Scientist: The surface this nanobody covers is mostly helical, with adjoining loops, and mixes basic, polar and hydrophobic side chains. It belongs to a DUF3173 domain-containing protein from Bacillota.

The target sequence is MSVTICKDDLIEMGYKKYQAISLIRQAKAIMVHQKGCPYYNNKRLGRVPREVVEEILGVSFELEMSGINE

The starting nanobody is QVQLVESGGGLVQPGGSLRLSCAASGFNFEDEIMNWVRQPPGKGLEWVSGILFDGSFTTYADSVEGRFTIIRDNDKKMVYLQMTSLKTEDTAVYYCARYKESDDGGVKLHEGQGTQVTVSS

The predicted pose of the binder on its target:
């Protein structure tokens, strides 16, 4: 239940390696340029906020888990 | 060699329509998130729209949502921006773009040479 996500998490979800890299790059760019967080302008930082990746993909990973709660 | 070549810009009246094209080559286009960005006169770059690898999800800046549509064709390695209900504030150089890793380890925008869109009477 991590609030952050990395390339390897995305690959485990079924994305190709190149797609996972593109998602991480896009998420970092959103954090730096749209959300004003220059911390993410860093190659060594392999994790990005999960909710930003969800915005890029148009999905919610939490909906799968909340469907379990009756 | 990596290239992005925009085309389709021009002079159009307010309320008009225009379709921009972007030809991509030299990289793994079908696995990249693609974007349109623009630079209004005397201003910095402004993100306009993004499209997921397979075209299944699209995103838009608030100022263009409902008026612009981003489309991709992975077989032809093309990205398009269909613009309608154009306003004078849409006047800008438009670039198609993707993010890449910069030499200093951050992320950097990679864009083409751009295509000019001018919305004026």
């Amino acid at each position: 239940m991590s609030v952050t996500i990395c390339k390897d998490d995305l690959i485990e979800m079924g994305y190709k390696k190149y797609q996972a890299i593109s998602l991480i790059r896009q998420a970092k760019a959103i954090m730096v340029h749209q959300k004003g967080c220059p911390y993410y302008n860093n190659k060594r930082l392999g994790r990005v906020p999960r909710e930003v990746v969800e915005e890029i993909l148009g999905v919610s990973f939490e909906l799968e888990m909340s469907g379990i709660n009756e | 060699q990596v290239q992005l070549v925009e085309s389709g810009g021009g002079l159009v009246q307010p309320g008009g329509s225009l379709r921009l094209s972007c030809a991509a080559s030299g990289f793994n286009f079908e696995d990249e998130i693609m974007n349109w960005v623009r630079q209004p006169p005397g201003k910095g770059l402004e993100w306009v729209s993004g499209i997921l690898f397979d075209g299944s999800f699209t995103t838009y800046a608030d100022s263009v949502e409902g008026r612009f549509t981003i489309i991709r064709d992975n077989d032809k390695k093309m990205v398009y921006l269909q613009m309608t209900s154009l306003k004078t504030e849409d006047t800008a150089v438009y670039y198609c773009a993707r993010y890449k890793e910069s030499d200093d380890g951050g992320v950097k925008l990679h864009e083409g040479q751009g295509t000019q869109v001018t919305v004026s009477s």

Colleague: Both the structures and the effects on binding are computed, not measured, and may be mistaken. Numbering runs sequentially along each chain, without an antibody scheme. Each step mutates the best nanobody design so far.

Scientist: What happens with serine in place of Asp31, asparagine in place of Phe53 and alanine in place of Thr59?

Colleague: Predicted binding is far weaker, so the start stays. Asp31 forms a salt bridge with target Lys16 and a hydrogen bond with Gln19. Phe53 rests against target Tyr15, Gln19 and Leu23, while Thr59 only grazes target Glu55. The variant cannot be placed reliably. Losing both a charge and an aromatic ring plausibly matters, but their effects are not separated.

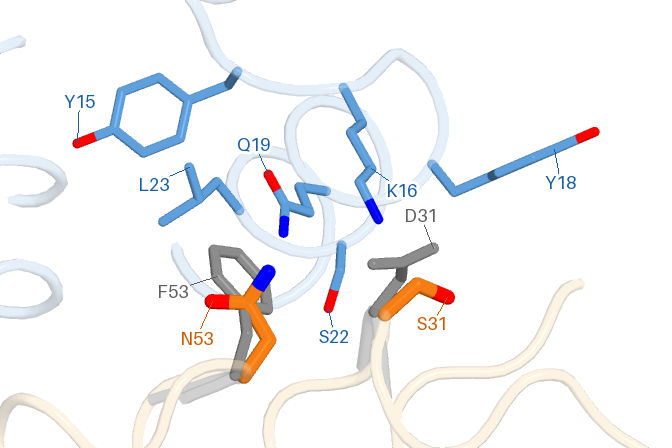
Serine in place of Asp31 and asparagine in place of Phe53, overlaid on the earlier complex, with old side chains gray, new ones orange and target residues, including Tyr15, Lys16 and Gln19, blue. Dashes in these pictures mark polar contacts in a single prediction; a bond that most other predictions lack is treated as absent in the text.

Scientist: And aspartate in place of Glu101?

Colleague: Computed binding goes up sharply, and this becomes the best design so far. Glutamate lies against target Lys43. Aspartate keeps that contact and adds a salt bridge to target Arg25. The charge is unchanged, so the shorter side chain probably positions it better on this basic patch.

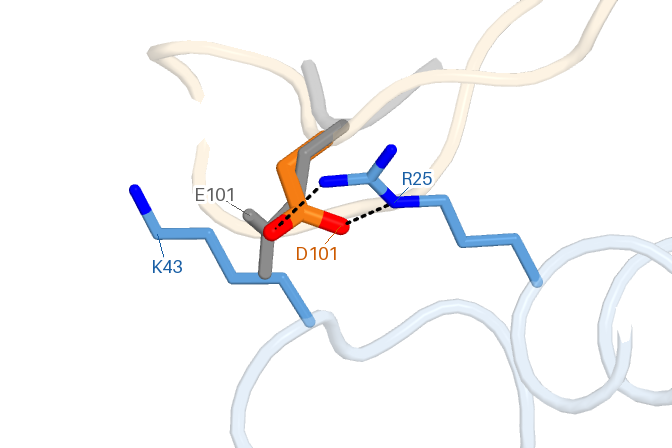
Aspartate in place of Glu101, with target Arg25 and Lys43.

Scientist: What about isoleucine in place of Asn35?

Colleague: It scores far below the best design so far. Asparagine hydrogen-bonds to target Gln26, which isoleucine hardly reaches. Binder Glu32 also loses a hydrogen bond to target Ser22, though binder Ser102 gains a backbone bond to target Lys43. The glutamine seems to need a polar partner, and Asn35 stays.

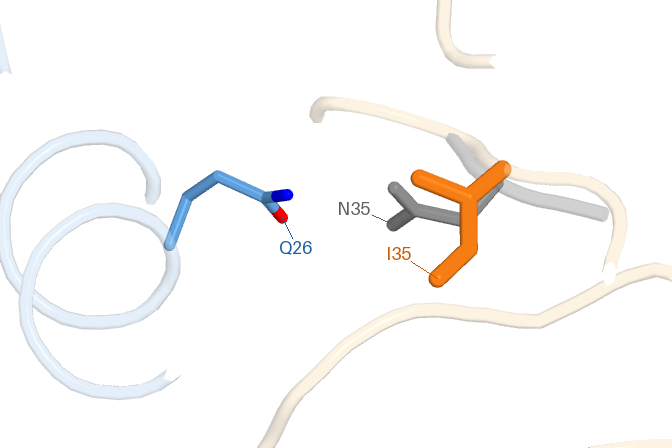
Isoleucine in place of Asn35, with target Gln26.

Scientist: How does aspartate in place of Tyr99 fare?

Colleague: It is much less likely to bind, by the model, and is dropped. Tyrosine covers target Arg25, Gln26 and Ala29, whereas the variant has no dependable bound arrangement. A small acid apparently cannot replace a broad ring on this helix, even near an arginine.

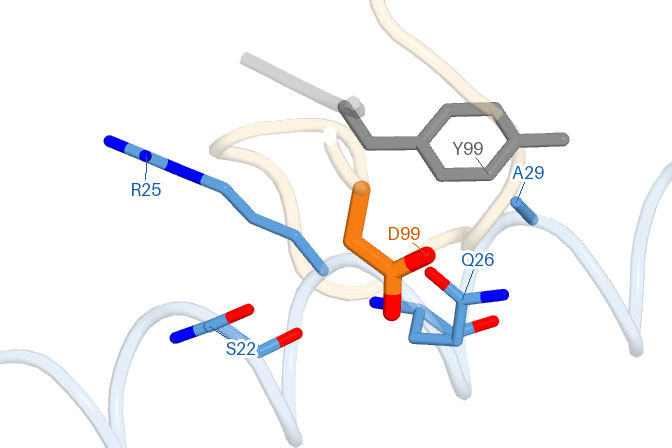
Aspartate in place of Tyr99, overlaid on the earlier complex near target Arg25, Gln26 and Ala29.

Scientist: What does isoleucine in place of Val107 do?

Colleague: It is predicted to strengthen binding and is carried forward. Valine touches target Arg25 and Lys28, isoleucine touches Lys28 and Lys43, and both make a backbone hydrogen bond to Asn41. The extra carbon may fit better against the lysines' hydrocarbon stems.

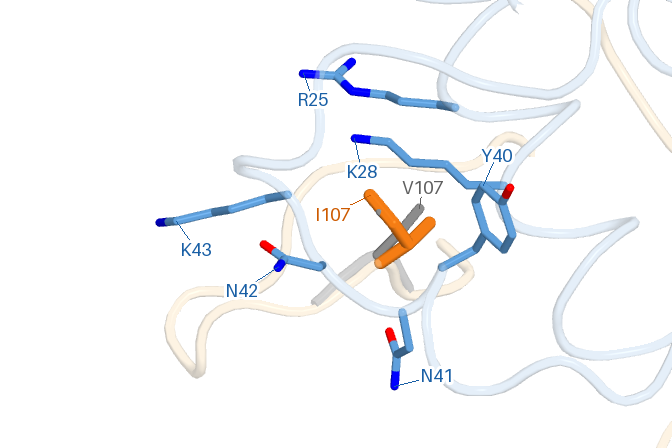
Isoleucine in place of Val107, with target Arg25, Lys28, Asn41 and Lys43.

Scientist: And glutamine in place of Asn28?

Colleague: Predicted binding is about the same, so Asn28 remains. Either amide leans on target Tyr18. Binder Tyr99 picks up contact with target Arg25, without evident benefit.

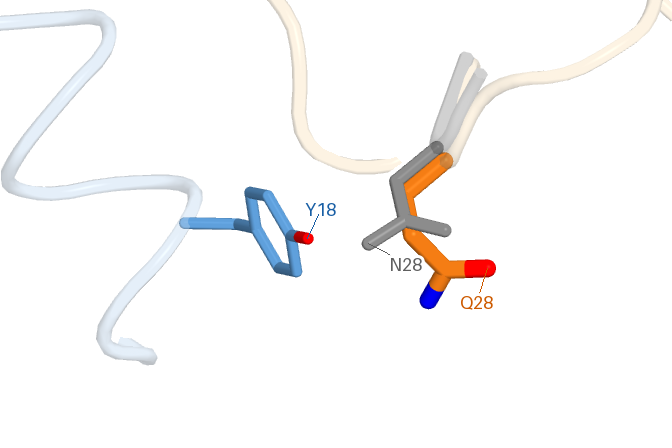
Glutamine in place of Asn28, with target Tyr18.

Scientist: Suppose one step combines tryptophan in place of Ile33, histidine in place of Asn35 and arginine in place of Phe57?

Colleague: Computed binding goes down steeply, and none is kept. Tryptophan trades target Leu23 for Ile56, and histidine preserves the hydrogen bond to target Gln26. Arginine gives up packing against target Ile56 but bonds to the Glu55 backbone. Elsewhere, binder Tyr99 gains contacts, while binder Asp31 loses its hydrogen bond to target Gln19. Added bulk may shift the fit, though no single mutation can be blamed.

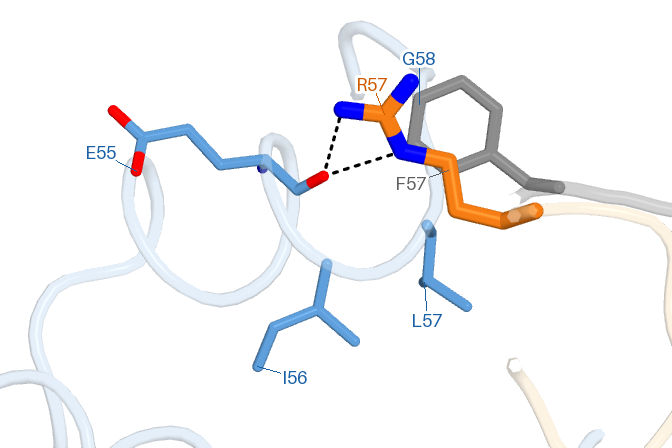
Arginine in place of Phe57, with target Glu55 through Gly58.

Scientist: What about asparagine in place of Phe57, glutamate in place of Asp101 and valine in place of Ile107?

Colleague: That scores below the best design so far and is set aside. Asparagine adds hydrogen bonds to the target backbone at Glu55 and Ile56. However, glutamate loses the salt bridge to target Arg25, and valine lacks isoleucine's contacts with target Asn41 and Lys43. Undoing two earlier gains probably accounts for the decline.

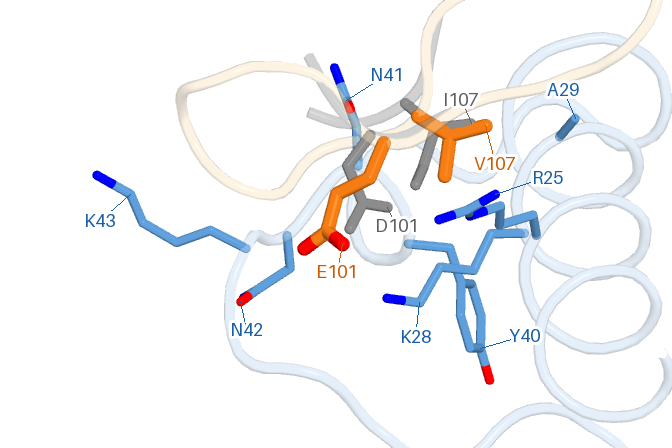
Valine in place of Ile107 and glutamate in place of Asp101, with target Arg25, Lys28, Asn41 and Lys43.

Scientist: And threonine in place of Asn28, proline in place of Asp101 and aspartate in place of Gly106?

Colleague: Together they are predicted to weaken binding greatly, and are discarded. Threonine lets go of target Tyr18. Proline meets that tyrosine but cannot form the salt bridge to target Arg25, while position 106 stays marginal. Binder Ile33 also loses its backbone bond to target Ser22, and binder Ile107 its contact with target Lys43. Proline is a plausible cause, but is not isolated here.

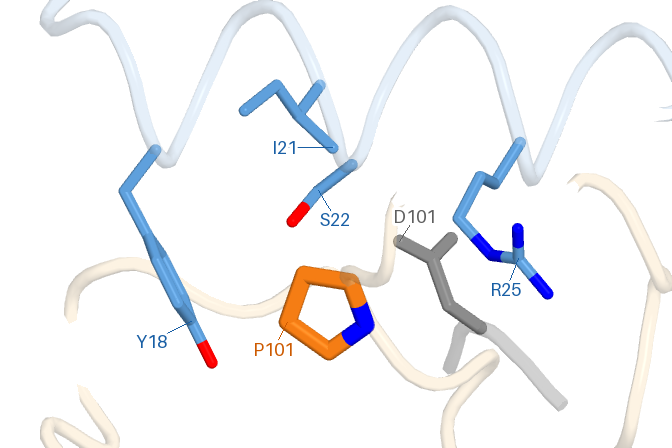
Proline in place of Asp101, with the old binder overlaid on the new complex near target Tyr18, Ser22 and Arg25.

Scientist: What comes of phenylalanine in place of Asn35, arginine in place of Tyr99 and glutamate in place of Gly105?

Colleague: By the model, this variant is far less likely to bind, so nothing carries over. Originally, Asn35 bonds to target Gln26, Tyr99 covers target Gln26 and Ala29, and Gly105 pairs backbones with target Lys43. The variant's placement is too uncertain to show which disruption matters most.

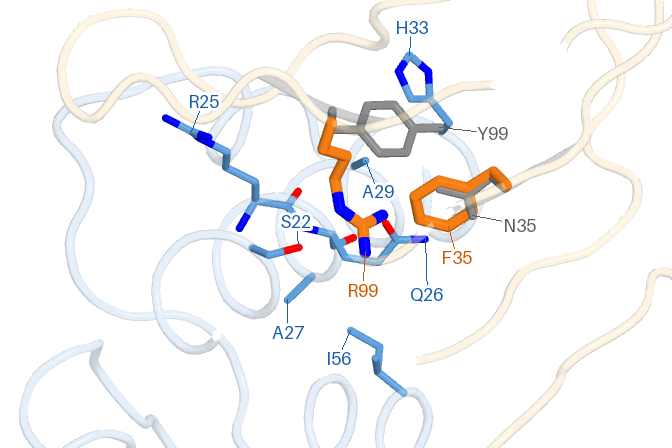
Arginine in place of Tyr99 and phenylalanine in place of Asn35, overlaid on the earlier complex near target Arg25, Gln26 and Ala29.

Scientist: How about serine in place of Ile107?

Colleague: Predicted binding is much weaker, and isoleucine stays. Its contacts with target Lys28, Asn41 and Lys43 give way to nothing lasting, and binder Gly105 loses its backbone bond too. Binder Asp101 and Asp103 make new contacts with those same target residues, but fail to compensate. A hydrophobic side chain seems to anchor this binder loop.

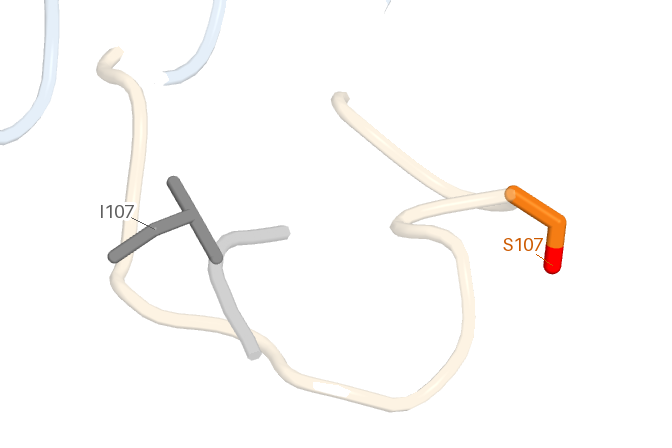
Serine in place of Ile107, with the old binder overlaid on the new complex and no target residue near enough to draw.

Scientist: And threonine in place of Phe57?

Colleague: Computed binding holds roughly level, so phenylalanine is retained. Its ring spans target Ile56, Leu57 and Gly58, while threonine touches Leu57 and hydrogen-bonds to its backbone. The polar bond may offset the lost packing.

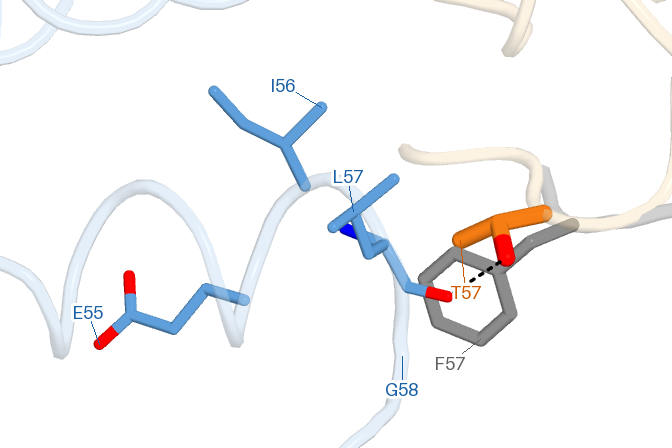
Threonine in place of Phe57, with target Glu55 through Gly58.

Scientist: What about valine in place of Ile33, histidine in place of Phe57 and glycine in place of Ser102?

Colleague: This scores above the best design so far, and all three are kept. Valine still meets target Ser22 and Gln26, exchanging Leu23 for Ile56. Histidine leaves target Ile56, stays against Leu57 and Gly58, and adds a hydrogen bond to the Glu55 backbone. Position 102 only brushes target Lys43 either way. The new bond may help, but the gain belongs to the combination.

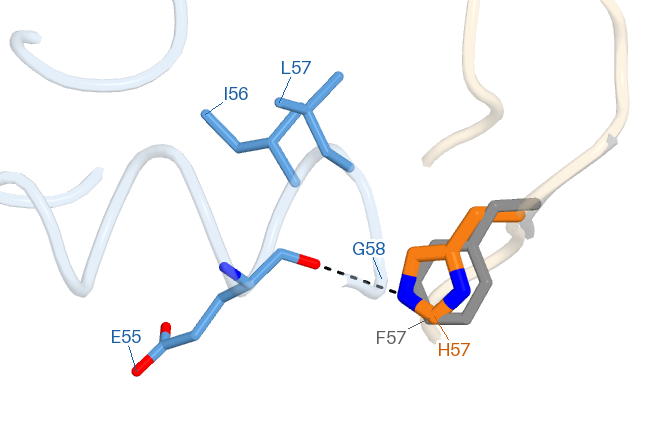
Histidine in place of Phe57, with target Glu55 through Gly58.

Scientist: How does tryptophan in place of Tyr99 compare?

Colleague: It is about as likely to bind, by the model, and tyrosine stays. Both rings cover target Arg25, Gln26 and Ala29, and tryptophan also reaches His33. Tyrosine apparently supplies the useful coverage already.

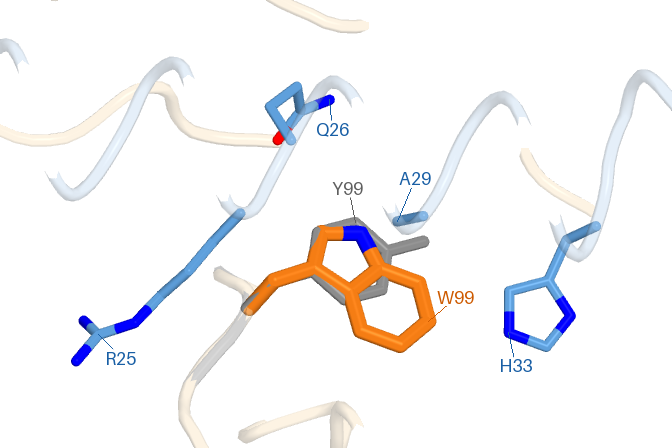
Tryptophan in place of Tyr99, with target Arg25, Gln26, Ala29 and His33.

Scientist: And aspartate in place of Gly106 on its own?

Colleague: Predicted binding hardly changes, so it is not adopted. Both residues merely skim the target loop around Asn41 and Lys43. This suggests it was not the main problem when it accompanied proline earlier.

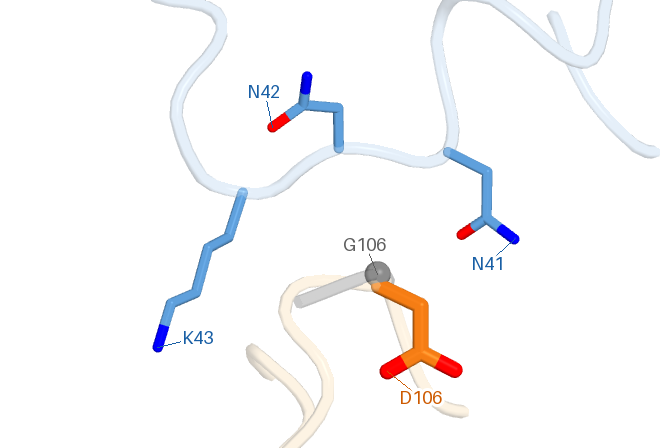
Aspartate in place of Gly106, with target Asn41, Asn42 and Lys43.

Scientist: What happens with leucine in place of Phe53?

Colleague: Computed binding goes down a long way, so Phe53 remains. Leucine keeps contact with target Tyr15 and Gln19 but misses Leu23, and binder Glu32 loses its bond to target Ser22. Being hydrophobic seems insufficient here without the ring's reach.

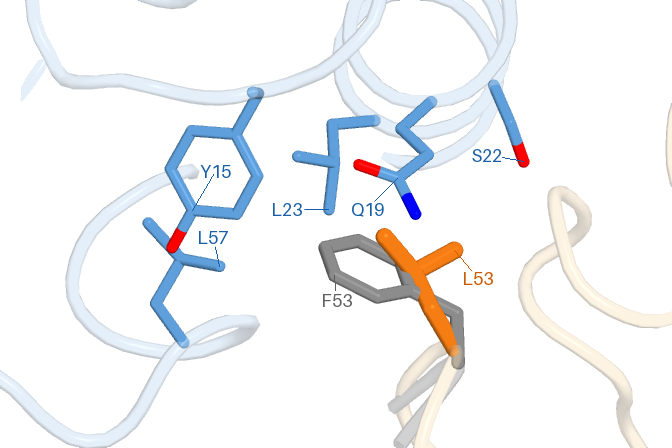
Leucine in place of Phe53, with target Tyr15, Gln19 and Leu23.

Scientist: And methionine in place of Val33?

Colleague: It is predicted to weaken binding, and valine stays. Methionine keeps the backbone bond to target Ser22 and the packing against Gln26 and Ile56, and also presses on Ser22. The contacts do not explain the decline, though crowding is possible.

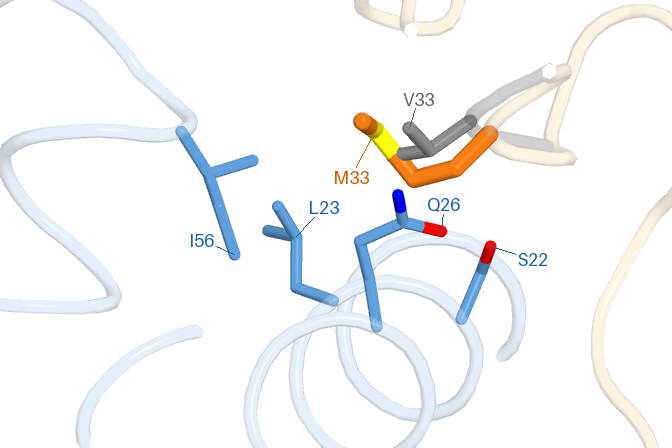
Methionine in place of Val33, with target Ser22, Gln26 and Ile56.

Scientist: What does tyrosine in place of Gly105 do?

Colleague: It scores far below the best design so far and is not kept. The backbone bond to target Lys43 survives, and tyrosine adds contacts with target Ile24, Lys28, Leu45 and Gly46. But binder Ile107 shifts from target Lys43 toward Arg25 and Ala29, and binder Glu32 loses its bond to target Ser22. Making room for the ring may disturb the wider fit.

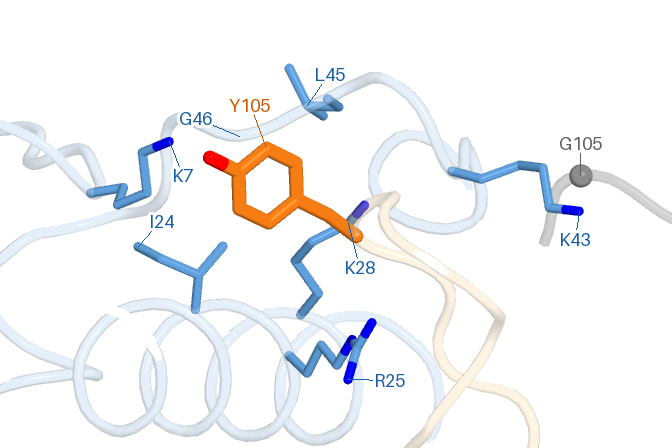
Tyrosine in place of Gly105, with the old binder overlaid on the new complex near target Ile24, Lys28, Lys43 and Leu45.

Scientist: Which design is best overall?

Colleague: The one carrying Val33, His57, Asp101, Gly102 and Ile107. Its predicted binding is far stronger than the start's, and its interface is modelled with confidence.

Its sequence is QVQLVESGGGLVQPGGSLRLSCAASGFNFEDEVMNWVRQPPGKGLEWVSGILFDGSHTTYADSVEGRFTIIRDNDKKMVYLQMTSLKTEDTAVYYCARYKDGDDGGIKLHEGQGTQVTVSS

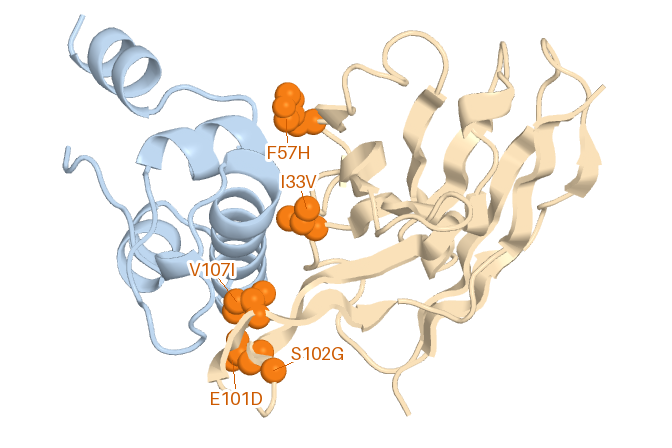
The whole final complex, with the target pale blue, the binder pale orange and side chains that differ from the start as orange spheres.

Scientist: So what does this target want from a binder?

Colleague: The predictions favor aromatic rings at binder positions 53 and 99: phenylalanine against target Tyr15, Gln19 and Leu23, and tyrosine or tryptophan across target Arg25, Gln26 and Ala29. They favor asparagine at 35 as a partner for target Gln26. At the basic patch, they prefer a short acid at 101 for target Arg25, isoleucine at 107 against target Lys28 and Lys43, and glycine at 105, pairing backbones with target Lys43.

A compact, branched side chain appears to suit binder position 33. Binder Asp31 pairs with target Lys16, though it is never changed alone. Positions 28, 57 and 106 allow some variety, with 57 able to use packing or hydrogen bonds to the target backbone.

The predictions argue against removing the rings at 53 or 99, putting a hydrophobic residue at 35 or a small polar one at 107, lengthening the acid at 101, and adding bulk at 33 or 105, even when that bulk brings more contacts.